# A nanobody against an acidic face of toxin YoeB

The surface that this nanobody covered on the clostridial toxin YoeB consisted of several strands, their adjoining loops and part of a helix. Glutamate and aspartate were plentiful there, interspersed with lysines and a few nonpolar side chains.

Target sequence: MKLEYENPSVEKHFNDFNLMNRKIGKDLTRTTKKRHDQLKAAVNFSIYLSTGLGKPHPLYGNLKGCYWISITGNVRLVVEPDAENLDPASLKKCDSVIIKGVMDYHGQKHEWLIP

Starting nanobody: QVQLVESGGGSVQAGGSLRLSCAASGNTSDIYAMGWFRQAPGKEREGVAALSTKSGKTYYADSVKGRFTVSLDNAKNTVYLQMNSLKPEDTALYYCAAGPTLSRLRRLGAGNFDYWGQGTQVTVSA

All structures and binding effects described here were computed, and none was measured. Numbering runs sequentially along each chain rather than by an antibody scheme. Each mutant was made from, and compared with, the best design so far, called the incumbent.

## Y32A

The binder's Tyr32, in CDR1, lay against target Asn7 and Pro8 and hydrogen-bonded to Glu11. Y32A was predicted to impair binding severely. No reliable complex emerged, but alanine was probably too small to cover this patch.

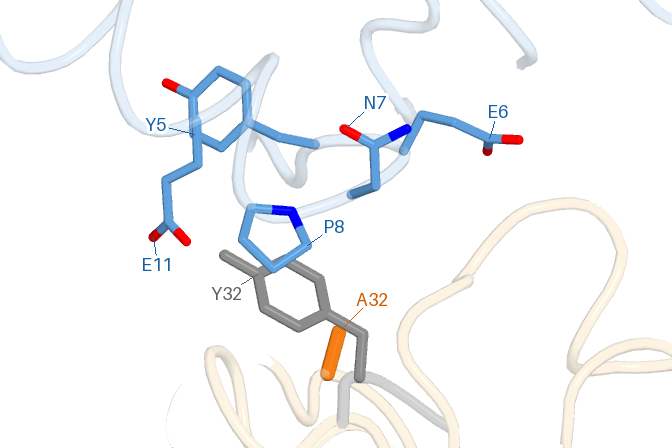
Y32A near target Asn7, Pro8 and Glu11, with the old side chain gray, the new one orange and target residues blue. In every panel, a dashed line is a polar contact in that particular model; a bond that most other predictions lack is treated as absent in the text.

## Y59R

In CDR2, Tyr59 rested on target Asp82 and hydrogen-bonded to it. For Y59R, the prediction was much looser binding. The mutant could not be placed with confidence, and a complementary charge was apparently no substitute for the phenol.

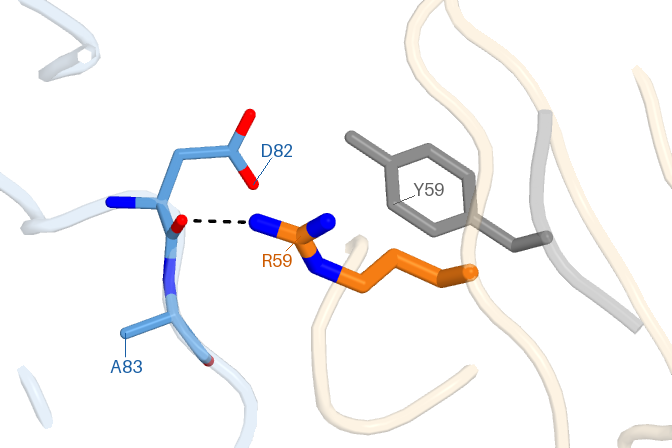
Y59R beside target Asp82 and Ala83.

## Y32K+K54G

This pair replaced Tyr32, over target Asn7 and Pro8, and CDR2's Lys54, which formed a salt bridge with target Glu11. The expected effect was weaker binding. The binding geometry was uncertain. Removing both partners of Glu11 may have mattered, though neither mutation could be blamed alone.

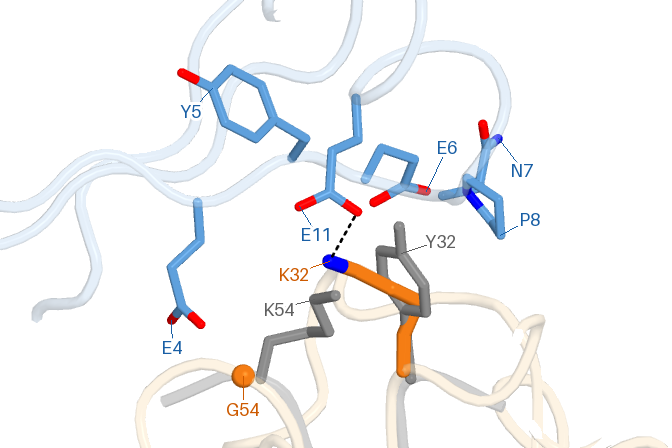
Y32K+K54G near target Asn7, Pro8 and Glu11.

## Y32D+L102F

Tyr32 was changed together with CDR3's Leu102, which touched target Glu4 and shared a backbone hydrogen bond with Glu6. With both mutations in place, the modelled binder fell far short of the incumbent. It had no dependable placement. Aspartate may have repelled target Glu11, or phenylalanine may have fitted poorly.

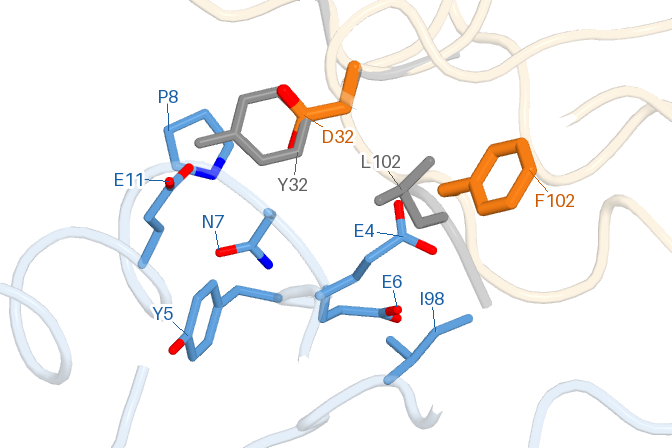
Y32D+L102F laid onto the earlier design's pose, near target Glu4, Glu6, Pro8 and Glu11.

## Y32M

Methionine replaced Tyr32, whose contacts were target Asn7, Pro8 and Glu11. The computed outcome was an improvement in binding, and Y32M was carried forward.

Met32 lost the hydrogen bond to Glu11 but still covered Asn7 and Pro8, while binder Lys54 settled against Glu11. The position seemed to need nonpolar bulk more than a hydroxyl.

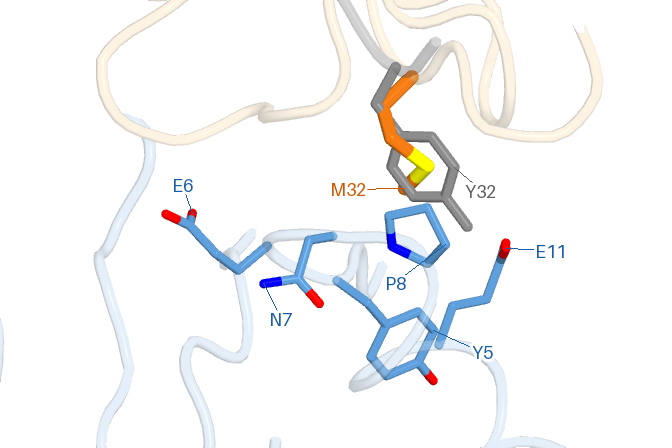
Y32M beside target Asn7, Pro8 and Glu11.

## K54Y+T101Y

Binder Lys54 formed an ion pair with target Glu11, whereas Thr101, in CDR3, only grazed target Glu6. Changing both to tyrosine was predicted to impair binding greatly. No trustworthy complex resulted. The lost charge was a plausible cause, but so was crowding at position 101.

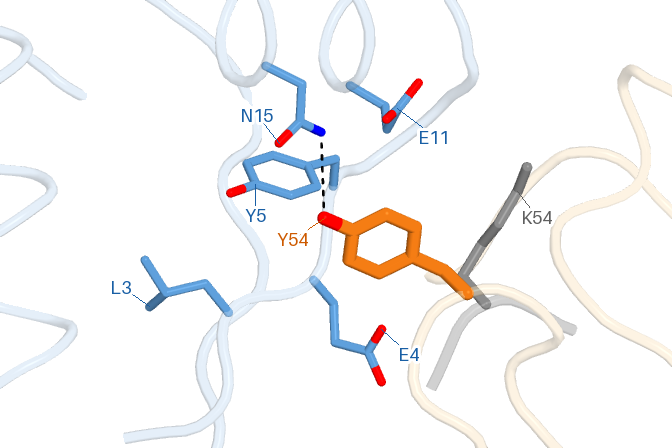
K54Y near target Glu4, Tyr5 and Glu11.

## Y59L+S103T

Binder Tyr59 hydrogen-bonded to target Asp82, and CDR3's Ser103 did so to target Glu6 through both backbone and side chain. As for Y59L+S103T, its modelled binding was far looser. Its contacts were unresolved. Leucine lacks tyrosine's hydroxyl and threonine adds a branch near the backbone, so either could have contributed.

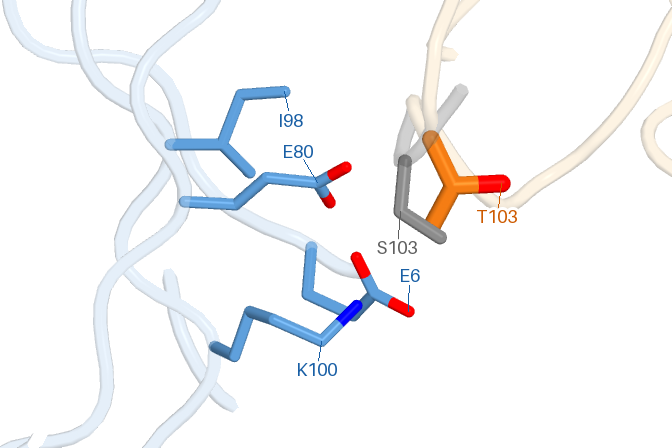
S103T among target Glu6, Glu80, Ile98 and Lys100.

## L105M

Leu105, in CDR3, had no lasting contact with the target. L105M was predicted to strengthen binding and joined Y32M in the incumbent. Met105 merely brushed target Glu80, and binder Ser103 lost its backbone hydrogen bond to target Glu6, so the contacts did not explain the gain.

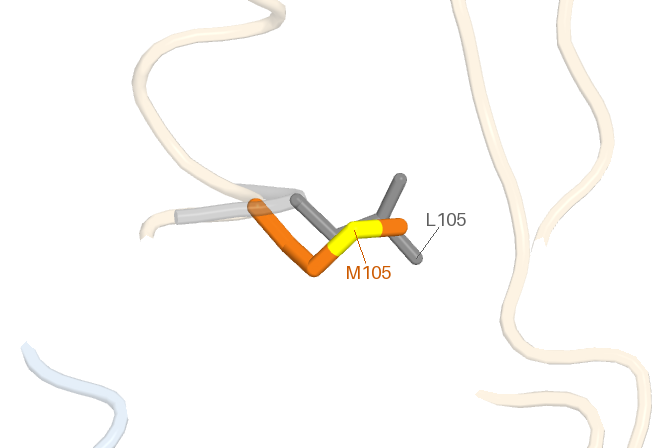
L105M, with no target residue near enough to be drawn.

## Y59H

Histidine took the place of Tyr59, a hydrogen-bonding partner of target Asp82. With it in place, the modelled binder underperformed the incumbent by a wide margin. No convincing arrangement was found. Histidine is aromatic and can donate a hydrogen bond, but it probably lacked tyrosine's reach.

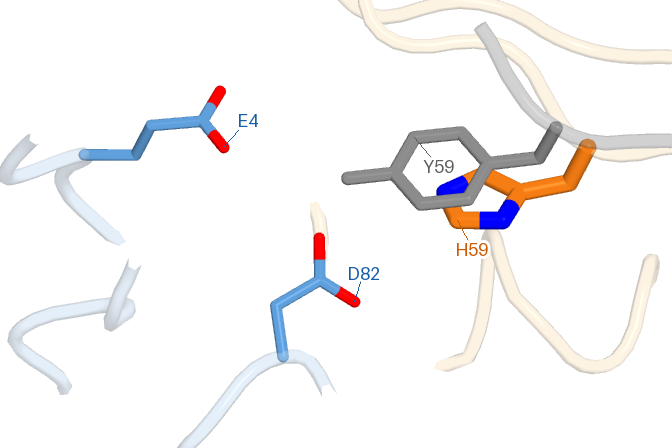
Y59H near target Glu4 and Asp82.

## K57R+R107I

Lys57, in CDR2, formed a salt bridge with target Asp82, while CDR3's Arg107 made no persistent target contact. When both were mutated, computed binding improved, and the pair was kept.

Arg57 bridged target Asp82 and Asp95 and leaned on Ser96, whereas Ile107 remained unengaged. This suggested a benefit from arginine's broad guanidinium group, although neither mutation was tested alone. Other contacts shifted too: binder Arg104 gained packing against target Glu80 and Asp82, binder Arg106 lost its packing against Asp82, and binder Asp62 approached the like-charged target Glu84.

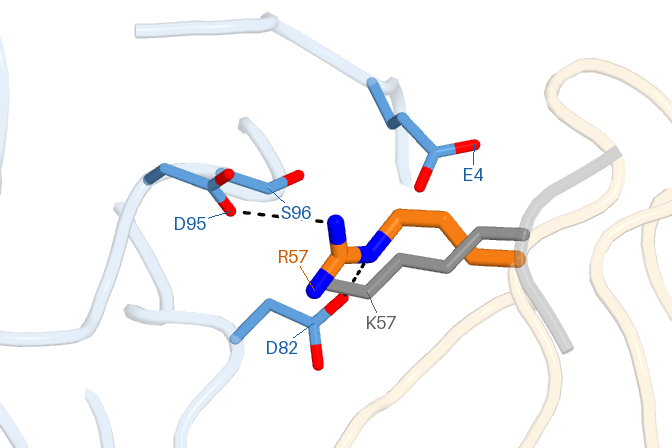
K57R beside target Asp82, Asp95 and Ser96.

## M105L

By now, binder Met105 lay against target Lys64, with its backbone hydrogen-bonded to Glu80. Reverting it to leucine was predicted to leave binding about the same, and methionine stayed. Leu105 made the same contacts, which suggested that either side chain served in this background.

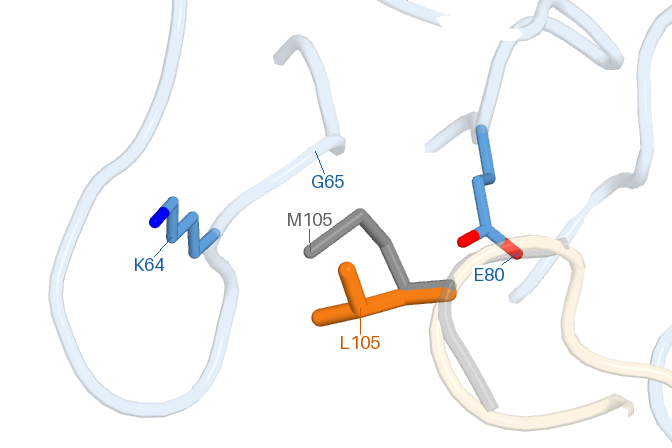
M105L near target Lys64, Gly65 and Glu80.

## T101Q

The incumbent's Thr101 sat against target Glu6. For T101Q, the prediction was looser binding. Gln101 hardly met Glu6, so the compact threonine probably fitted this spot better than a longer, more mobile side chain.

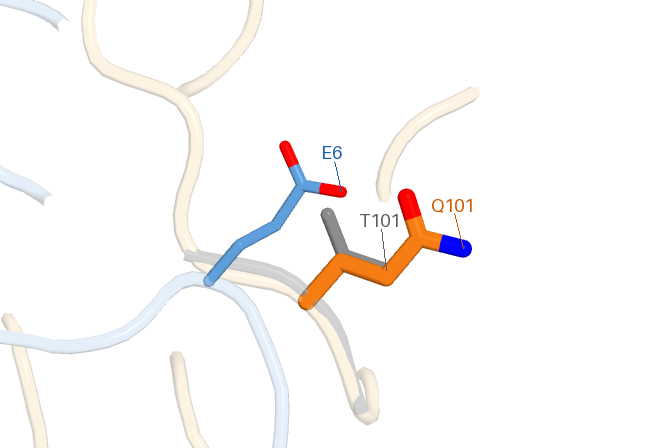
T101Q beside target Glu6.

## R104W

Arg104, in CDR3, lay along target Glu80, Asp82 and Ala83, with a salt bridge to Asp82 and a backbone hydrogen bond to Glu80. R104W was predicted to weaken binding. Trp104 kept the backbone bond and touched target Glu4, Asp82 and Ile98, but this packing apparently did not repay the lost salt bridge.

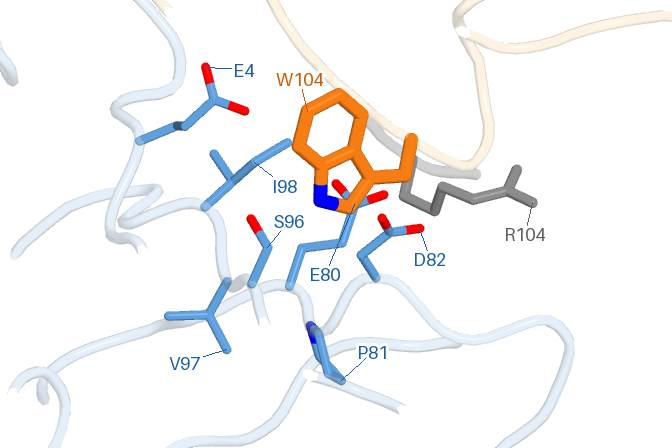
R104W among target Glu4, Glu80, Asp82 and Ile98.

## L102V

Binder Leu102 nestled among target Glu4, Glu6 and Ile98, pairing its backbone with that of Glu6. With L102V in place, the modelled binder trailed the incumbent badly. Val102 retained the backbone bond and the Ile98 contact but lost the packing against both glutamates. It was probably too short to fill the site.

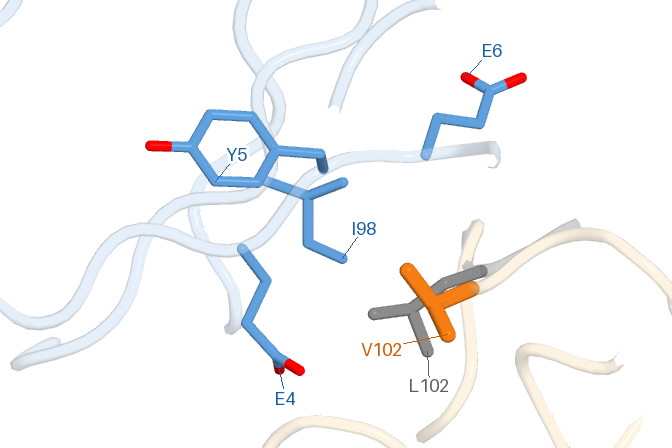
L102V among target Glu4, Glu6 and Ile98.

## S103R

Arginine replaced binder Ser103, which at this stage hydrogen-bonded to target Glu80. The computed outcome was a decline in binding.

Arg103 formed salt bridges with target Glu6 and Glu80 and a hydrogen bond to the Lys64 backbone, but it also came close to target Lys100. That repulsion, or the cost of confining a large charged group, may have outweighed the new bonds.

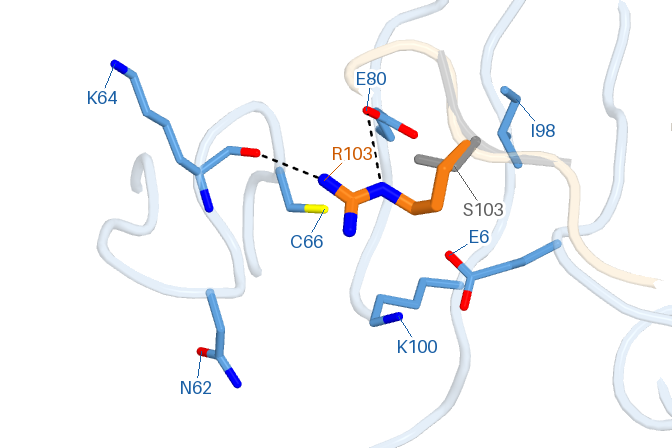
S103R among target Glu6, Lys64, Glu80 and Lys100.

## Y59E+L102R

Charges were introduced at binder Tyr59, next to target Asp82, and at binder Leu102, amid target Glu4, Glu6 and Ile98. The pair was predicted to impair binding sharply. No credible complex was obtained. Glutamate may have repelled Asp82, and arginine may have spoiled the nonpolar packing, but their effects could not be separated.

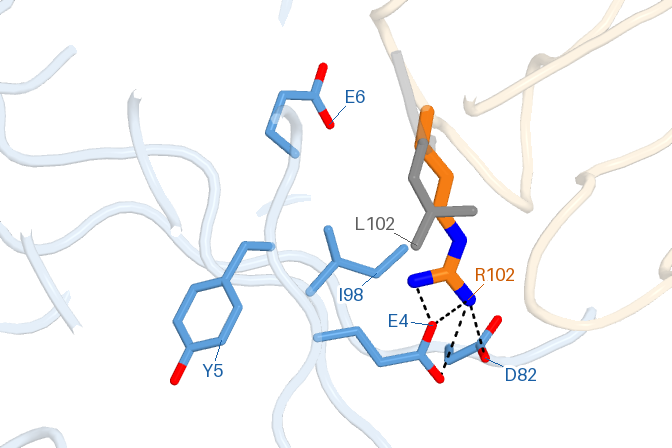
L102R near target Glu4, Glu6 and Ile98.

## R104Y

Tyrosine was substituted for Arg104, which lay over target Glu80 and formed an ion pair with Asp82. For this mutant, modelled binding was looser. Tyr104 kept the backbone bond to Glu80, hydrogen-bonded to target Glu4 and Ser96, and made extensive packing contacts. As with tryptophan, these seemed to be worth less than the positive charge.

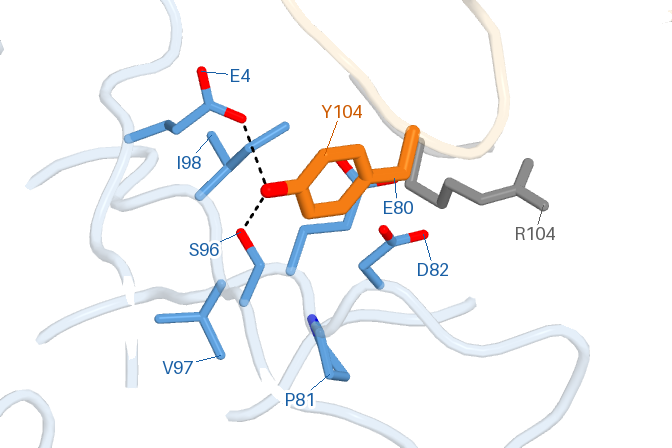
R104Y among target Glu4, Glu80, Asp82 and Ser96.

## K54R

Binder Lys54 still formed its salt bridge with target Glu11. K54R was predicted to strengthen binding and was retained. Arg54 preserved the bridge and also lay against Glu11, as binder Met32 now did, while binder Pro100 met target Pro8. Keeping the charge on a larger side chain probably made this region fit more snugly.

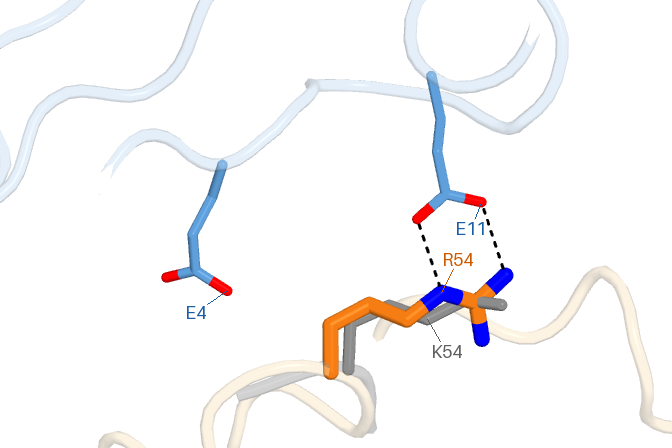
K54R beside target Glu4 and Glu11.

## Y32M+K54R+K57R+L105M+R107I

The best design overall carried these five mutations. It was predicted to bind far better than the starting nanobody, through a confidently modelled interface.

Final nanobody: QVQLVESGGGSVQAGGSLRLSCAASGNTSDIMAMGWFRQAPGKEREGVAALSTRSGRTYYADSVKGRFTVSLDNAKNTVYLQMNSLKPEDTALYYCAAGPTLSRMRILGAGNFDYWGQGTQVTVSA

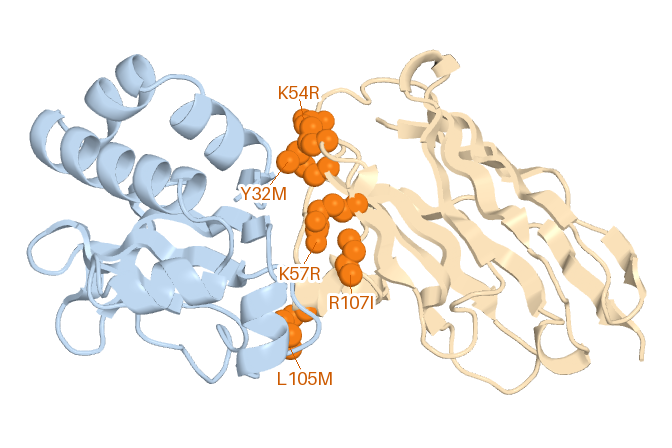
The whole final complex, with the target pale blue, the binder pale orange and side chains that differ from the start as orange spheres.

## What this target wanted from a binder

The predictions favored positive charge at particular sites: Arg54 facing target Glu11, Arg57 between target Asp82 and Asp95, and Arg104 beside Asp82. The case for Arg57 was less direct, because it arrived with R107I.

They also favored uncharged side chains of suitable shape. Methionine did best at binder position 32, over target Asn7 and Pro8. Tyr59 supplied a ring and a hydroxyl to target Asp82, and Leu102 combined packing against target Glu4 and Ile98 with a backbone bond to Glu6. Every mutant that replaced Tyr59 or Leu102 fared much worse. Threonine was preferred at position 101, while position 105 eventually accepted methionine or leucine.

The predictions argued against alanine at binder position 32, valine at 102, aromatic replacements for Arg104, and arginine at 103, near target Lys100. Even on this acidic surface, added positive charge or extra contacts did not by themselves improve predicted binding.